# A minibinder for an asparagus pentatricopeptide repeat protein

Our target is pentatricopeptide repeat-containing protein At1g05600-like isoform X1, from Asparagus officinalis.

Target sequence: MCNRGFRPTVGLYEKKIAALCDDKRVGDAVRALETEMKGRGCVPSVRVYDLIMGGFCKEGKAMRAAEMLKRMERQVGCVAKKESFEIVVNGLLGERKFVEASEVLEKMARRRYWAGGEVYSEVVRGLCCAGRRYEAVLWLEEMASQEKVPEVSAWSSLVSLVCVDHDSVQLSSCLDSVADD

Starting binder sequence: MEELKRELKEYQKELDEAEKELKRLKRMLREKGKDPEIERRKKRTKVRMLHLMLKIIKLKMMIQAIESQ

A model of the two together, with the target as the first chain:
């Protein structure tokens, strides 16, 4: 119950939104953000957005979390953190939305936020399964251009997809050689 | 098309040579123990091999796309 004559702080709204997300009432948390916080001049924090995005991902609604990330990016004075992007990328991957995850990963790369190698590997594998092998190559090129040794598991999916028959033995041998220390 | 296949063969040759160099560097490390310069060359050779593999994959995809038209 909200007391009249009392102006809630950002911290109070953060606690309310966290409780709503814990109760699987993420829609009510979005209403609190849009109508209560913003309507009373409270500027939502990165933590508020992160709570809602996490809540959506827990409900299997990672696309709604991705929309919230876009809303946060448009808000003046609110700078998404690496953890904010990770919440959404991991949620999208868990729902097998690989193209969408790669789009968020691109935003991370532009901000110089580097995901863990497992995230890149899962995105590359998923893009290959979705028939998006050219996009998978672009991600491997990005890692190589930064002089980072990509994880072998990311390569295996692409090599298997592209190297059919005659010359695939060479690439498989070389991949084994690179992986073996 | 013939130029693409020629480039593919050239990169495949370079990749074979790089793999032989990597195996040689690994043998040197087993025989002589740790050597920072040889470790650096090993890492650089691995990175070069990954770049060559990407070039080969891209050429194979281009050839496949042309042949499916």
């Amino acid at each position: 119950m909200c007391n009249r004559g009392f102006r809630p702080t950002v911290g109070l709204y953060e606690k309310k939104i966290a409780a709503l997300c814990d109760d699987k009432r993420v829609g009510d948390a979005v209403r609190a953000l849009e109508t209560e916080m913003k309507g009373r001049g409270c500027v939502p924090s990165v933590r508020v957005y992160d709570l809602i995005m996490g809540g959506f991902c827990k409900e299997g609604k990672a696309m709604r979390a991705a929309e919230m990330l876009k809303r946060m990016e448009r808000q003046v004075g609110c700078v998404a953190k690496k953890e904010s992007f990770e919440i959404v990328v991991n949620g999208l991957l868990g729902e097998r939305k690989f193209v969408e995850a790669s789009e968020v990963l691109e935003k991370m790369a532009r901000r110089r936020y580097w995901a863990g190698g497992e995230v890149y590997s899962e995105v590359v594998r998923g893009l290959c399964c979705a028939g998006r092998r050219y996009e998978a190559v672009l991600w491997l090129e990005e890692m190589a251009s930064q002089e980072k040794v990509p994880e072998v598991s990311a390569w295996s999916s692409l090599v298997s997809l592209v190297c059919v028959d005659h010359d695939s033995v060479q690439l498989s041998s070389c991949l084994d050689s690179v992986a073996d220390d | 098309m013939e130029e693409l296949k020629r480039e593919l063969k050239e990169y495949q040759k370079e990749l074979d040579e790089a793999e032989k160099e990597l195996k040689r560097l690994k043998r040197m490390l087993r025989e002589k123990g740790k050597d920072p310069e040889i470790e650096r060359r090993k890492k650089r050779t691995k990175v070069r091999m990954l770049h060559l593999m990407l070039k080969i994959i891209k050429l194979k995809m281009m050839i496949q796309a042309i042949e499916s038209q």

The structures and effects we discuss come from a structural model, so they are plausible predictions that no experiment has verified.

## Along the binder's second helix

We begin with the binder edit L54W, which is predicted to weaken binding. The leucine rests against target L140, E141 and W155. Tryptophan keeps E141, touches V137 and hydrogen-bonds to its backbone, but gives up L140 and W155. Binder K58 also loses its salt bridge to target E141. The large ring probably fits poorly here, and the starting design remains the current lead.

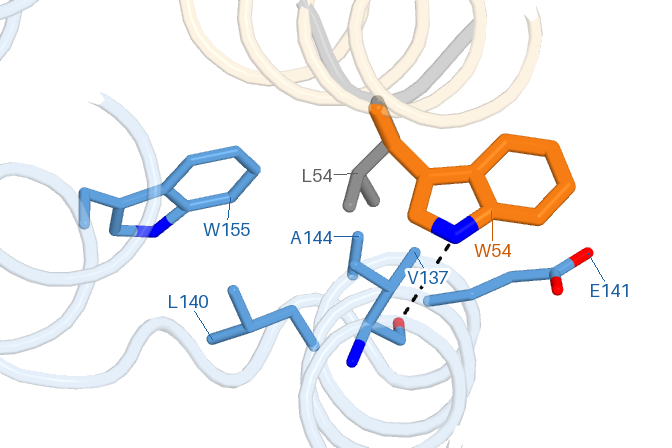
L54W beside target V137, L140, E141 and W155, with the old side chain gray, the new one orange and target residues blue. Dashes in these pictures mark polar contacts in a single prediction; the text follows the consensus of the predictions, so the two can differ.

Next comes K43P, expected to leave affinity about the same. Neither lysine nor proline makes steady contact with the target, so we keep the current lead.

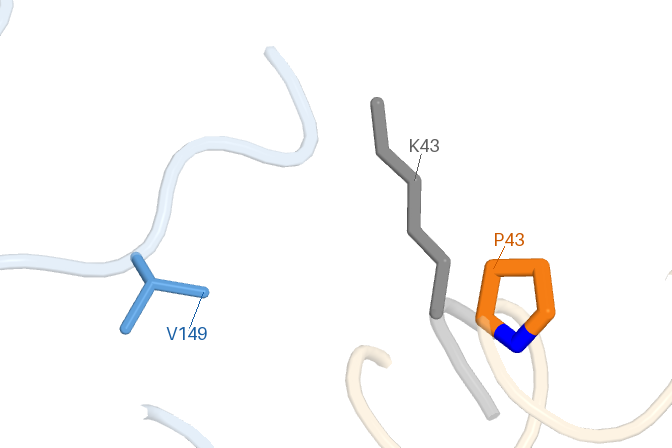
K43P with target V149.

A65I makes no appreciable difference to predicted binding. Alanine only grazes target Y134, while isoleucine settles against it. That extra contact apparently counts for little, and the edit is dropped.

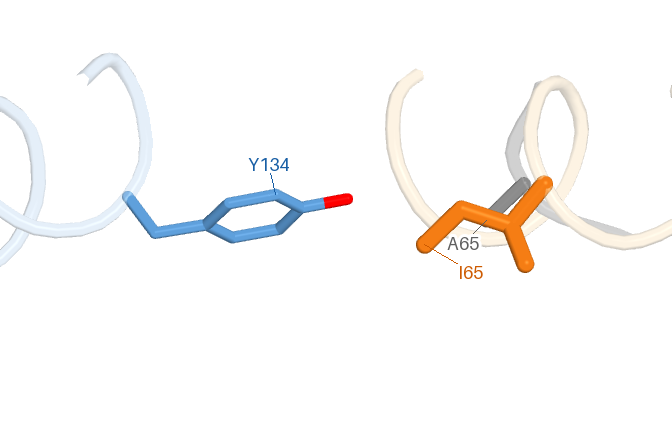
A65I with target Y134.

With L50F, the candidate is predicted to bind about as tightly as the current lead. Leucine touches target V149, P150, W155 and V178, whereas phenylalanine keeps only P150 and W155. Its broader face may make up for having fewer partners, but leucine stays.

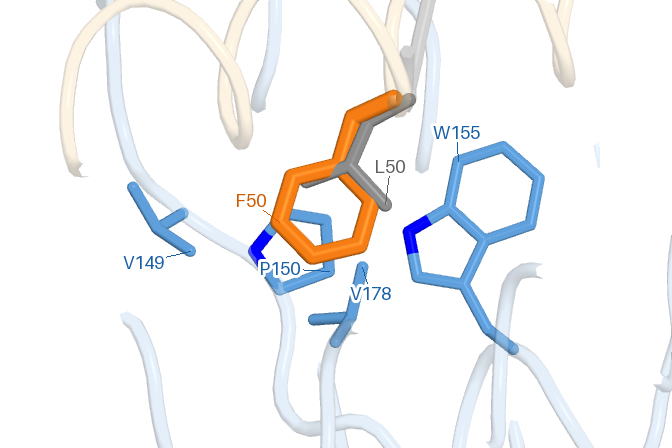
L50F among target V149, P150, W155 and V178.

M53L is expected to reduce affinity. Both side chains touch target W155, L171 and L175, so the contacts don't explain the loss. Perhaps flexible, unbranched methionine fits this hydrophobic patch more comfortably, and we keep it.

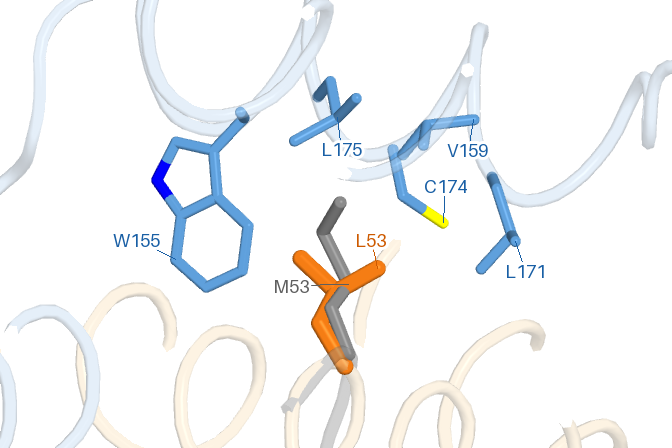
M53L with target W155, L171 and L175.

## The first helix and target S177

Now consider E19P, which leaves predicted affinity essentially unchanged. Glutamate hydrogen-bonds to target S173 and S177 and lies against C174, while proline merely brushes C174. Elsewhere, binder K43 picks up target E147 and binder H51 lets go of target A144. Those hydrogen bonds seem dispensable, perhaps because water can replace them, but the current lead stands.

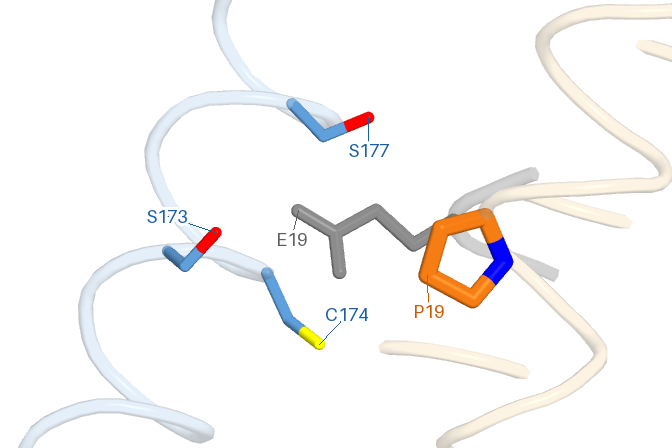
E19P with target S173, C174 and S177.

One turn along, K23Y is predicted to have little effect on binding. Lysine scarcely reaches target S177, and tyrosine finds no lasting partner. The edit is set aside.

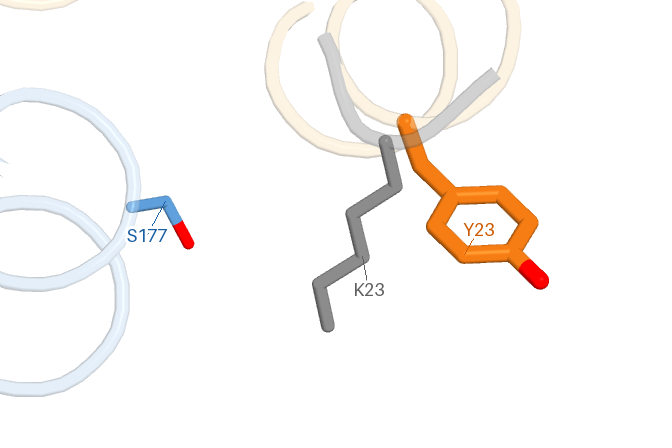
K23Y with target S177.

## Facing target A144

Back on the second helix, H51G yields no real change in expected affinity. Histidine leans on target A144, and glycine removes that contact, which suggests it contributes little. The current lead is unchanged.

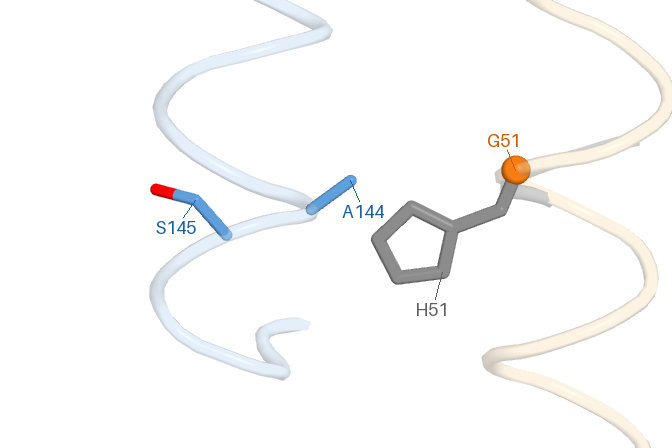
H51G with target A144 and S145.

At the same position, H51F is predicted to strengthen binding. Yet phenylalanine has no steady target contact of its own. Instead, binder K46 gains target V152, and binder L50 gains target S156 and V159. Meanwhile, binder M53 and I57 leave target W155, and binder L54 leaves target E141.

The benefit therefore looks indirect, as though the helix settles into a slightly different seat. Since glycine brought no gain, simply removing histidine does not seem to be enough. This candidate becomes the current lead.

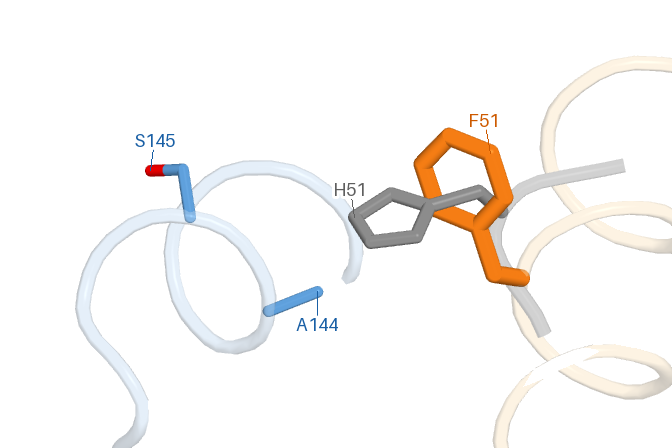
H51F with target A144 and S145.

## Around target V162, C174 and S177

On this background, I57K is expected to bind about equally well. Like isoleucine, lysine lies against target V162 and C163, presumably using its hydrocarbon stem. Its charge forms a salt bridge with target D165 but also approaches the positive target R133. Attraction and repulsion may cancel, and isoleucine stays.

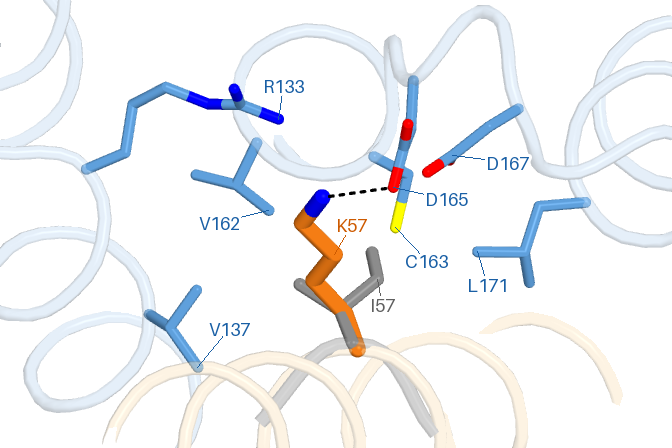
I57K with target R133, V162, C163 and D165.

For K23Q, predicted affinity hardly moves. Glutamine turns a glancing contact with target S177 into a hydrogen bond, but this peripheral bond seems worth little. We leave the edit behind.

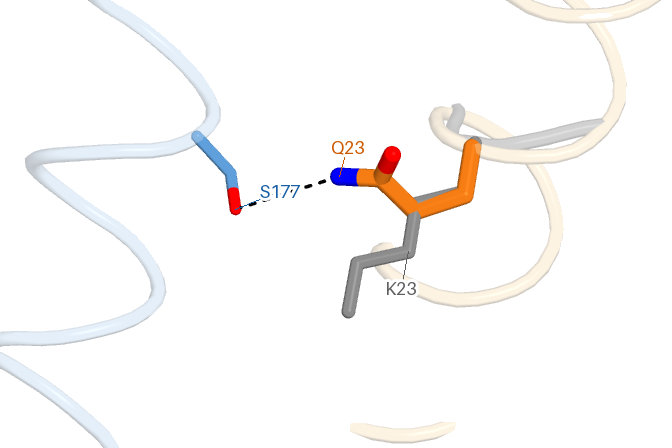
K23Q with target S177.

The I57P candidate is predicted to bind far more weakly. Proline only skims target V162 and C163, which both isoleucine and lysine cover. Binder M62 gains target Y134, while binder Q12 loses its packing against target Q170. Proline also lacks the backbone hydrogen that a helix normally uses, so it probably distorts a closely engaged stretch of the binder. We discard it.

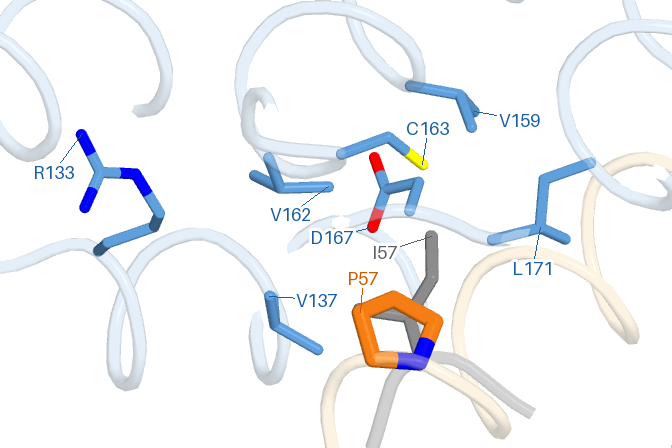
I57P with target V162, C163 and L171.

K23R is expected to leave binding much as it is. Arginine makes no steady contact where lysine grazed target S177. This position seems indifferent to the side chains tried, and lysine remains.

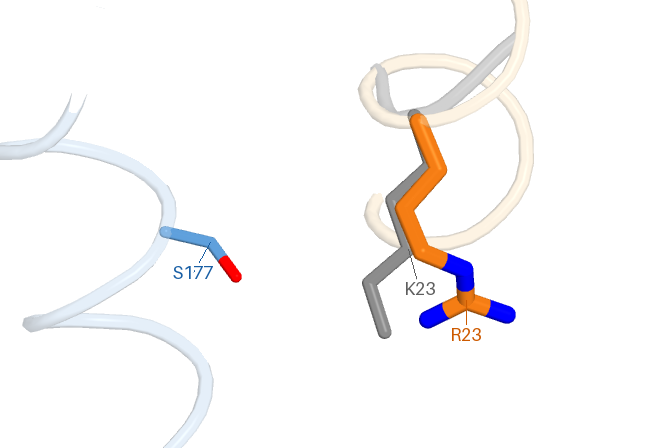
K23R with target S177.

Reversing a charge with K60E has little effect on predicted affinity. Lysine's hydrogen bond to target S168 gives way to a hydrogen bond and packing with target H166. Binder I57 gains target L171, and binder Q12 loses packing on target Q170. It looks like an even trade, so the current lead holds.

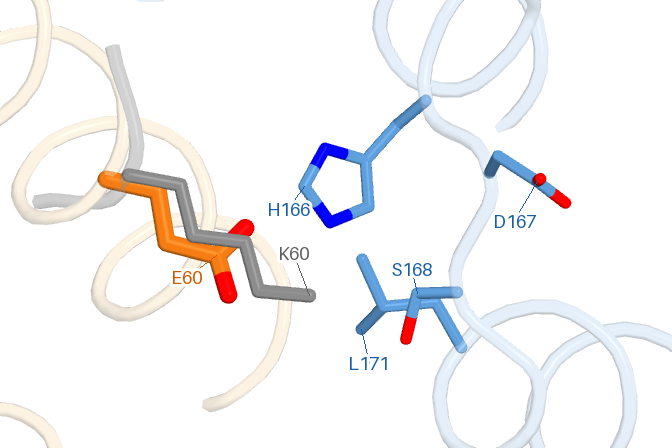
K60E with target H166, D167 and S168.

M49F is predicted to weaken binding sharply. Methionine spans target C174 and V178, whereas phenylalanine touches L171 and C174 and abandons V178. The first helix suffers too: binder Q12 loses its backbone hydrogen bond and packing with target Q170, and binder L15 loses target C174. A new salt bridge from binder K60 to target D167 does not compensate. The rigid ring may push the first helix away, and we retain methionine.

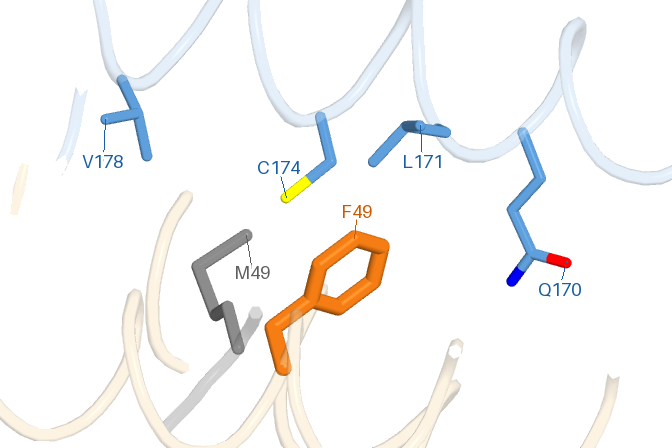
M49F with target Q170, L171, C174 and V178.

## Near the target loop from V149 to E151

K43N is expected to reduce affinity. Neither side chain touches the target steadily, and proline was tolerated here on the starting design, so local contacts offer no explanation. Elsewhere, binder K46 loses target V152 and binder L50 loses target S156 and V159, the very contacts that arrived with H51F. Binder Q12, V47 and F51 gain target D167, E147 and A144, respectively. The helix may have slipped toward its earlier seat, and the edit is dropped.

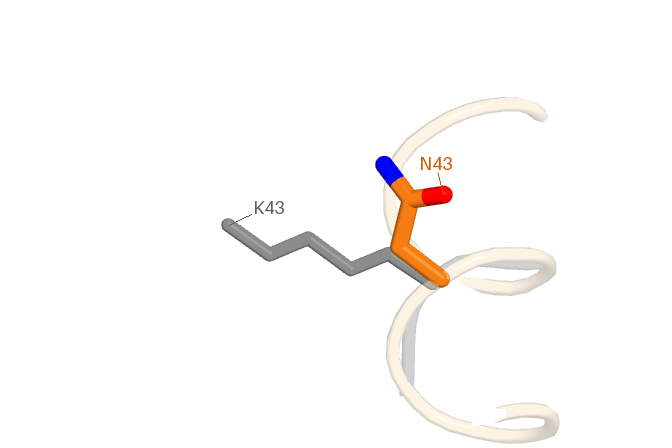
K43N, with the old binder overlaid on the new pose.

We revisit L50F, now alongside F51, and the candidate is predicted to bind more weakly. Leucine here touches target W155, S156, V159 and V178. Phenylalanine keeps only W155 and turns toward L140, A144 and P150. Binder M53 and I57 regain target W155, but binder K46 loses target V152, binder L54 loses target V159, and binder K55 loses its salt bridge to target E141.

Notice that the same edit was neutral earlier. The ring may suit the original seating while undoing the one that came with H51F, so leucine stays.

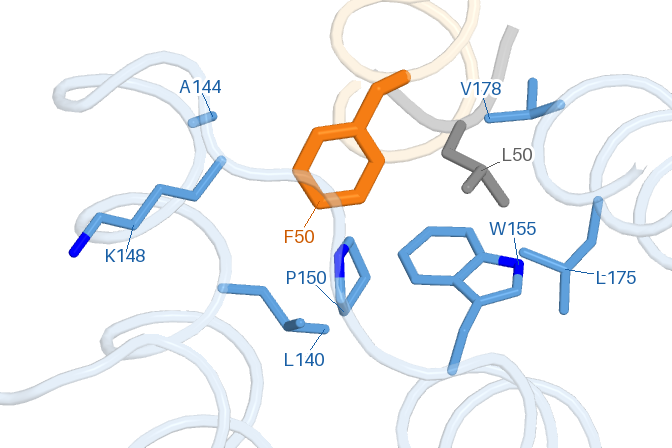
L50F with target L140, A144, P150, W155 and V178.

V47Y is expected to enhance affinity. Valine barely reaches target V152. Tyrosine nestles against target V149, V152 and W155 and hydrogen-bonds to the backbone of P150 and V152. Its ring can cover hydrophobic surface while its hydroxyl satisfies exposed backbone groups, a combination that likely suits this loop. The candidate becomes the current lead.

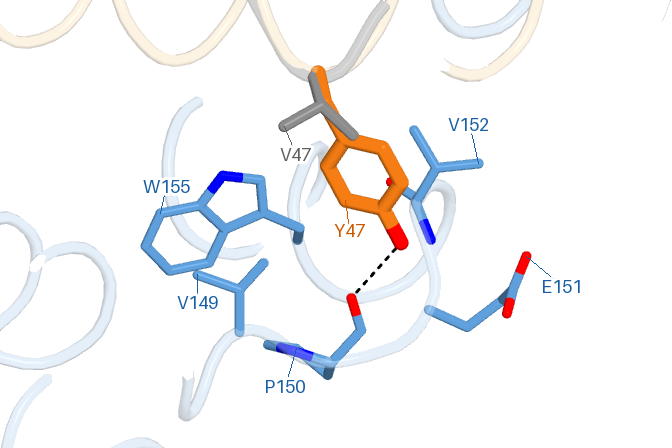
V47Y with target V149, P150, V152 and W155.

## The interface as a whole

The best design carries H51F+V47Y. It is predicted to bind far more tightly than the starting design, and its interface is modelled with confidence.

Final binder sequence: MEELKRELKEYQKELDEAEKELKRLKRMLREKGKDPEIERRKKRTKYRMLFLMLKIIKLKMMIQAIESQ

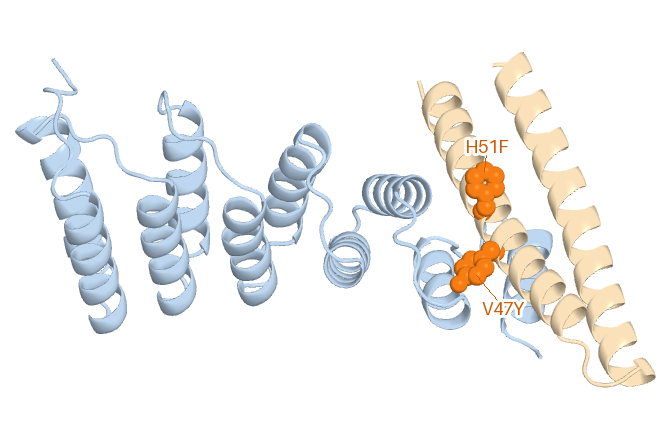
The whole final complex, with the target pale blue, the binder pale orange and the side chains that differ from the start as orange spheres.

So what does this target want? The predictions favor a hydrophobic face on the binder's second helix, built from moderately sized side chains. Methionines at 49 and 53 cover target L171, C174, L175 and V178. Leucines at 50 and 54 meet target W155 and V159. Position 57 needs a side chain that reaches target V162 and C163, as isoleucine and lysine both do.

The favored aromatics are tyrosine at binder position 47, which both packs and hydrogen-bonds to the target loop, and phenylalanine at 51, which seems to act indirectly. Around this core, binder K43 forms a salt bridge with target E151, and binder K55 and K58 pair with target E141. The first helix adds contacts to target Q170, C174 and S177. Binder positions 19, 23, 60 and 65 tolerate the edits tried, with no predicted gain.

Above all, the predictions argue against phenylalanine at 49 and proline at 57. They also disfavor tryptophan at 54, leucine at 53 and, once F51 is present, phenylalanine at 50 or asparagine at 43.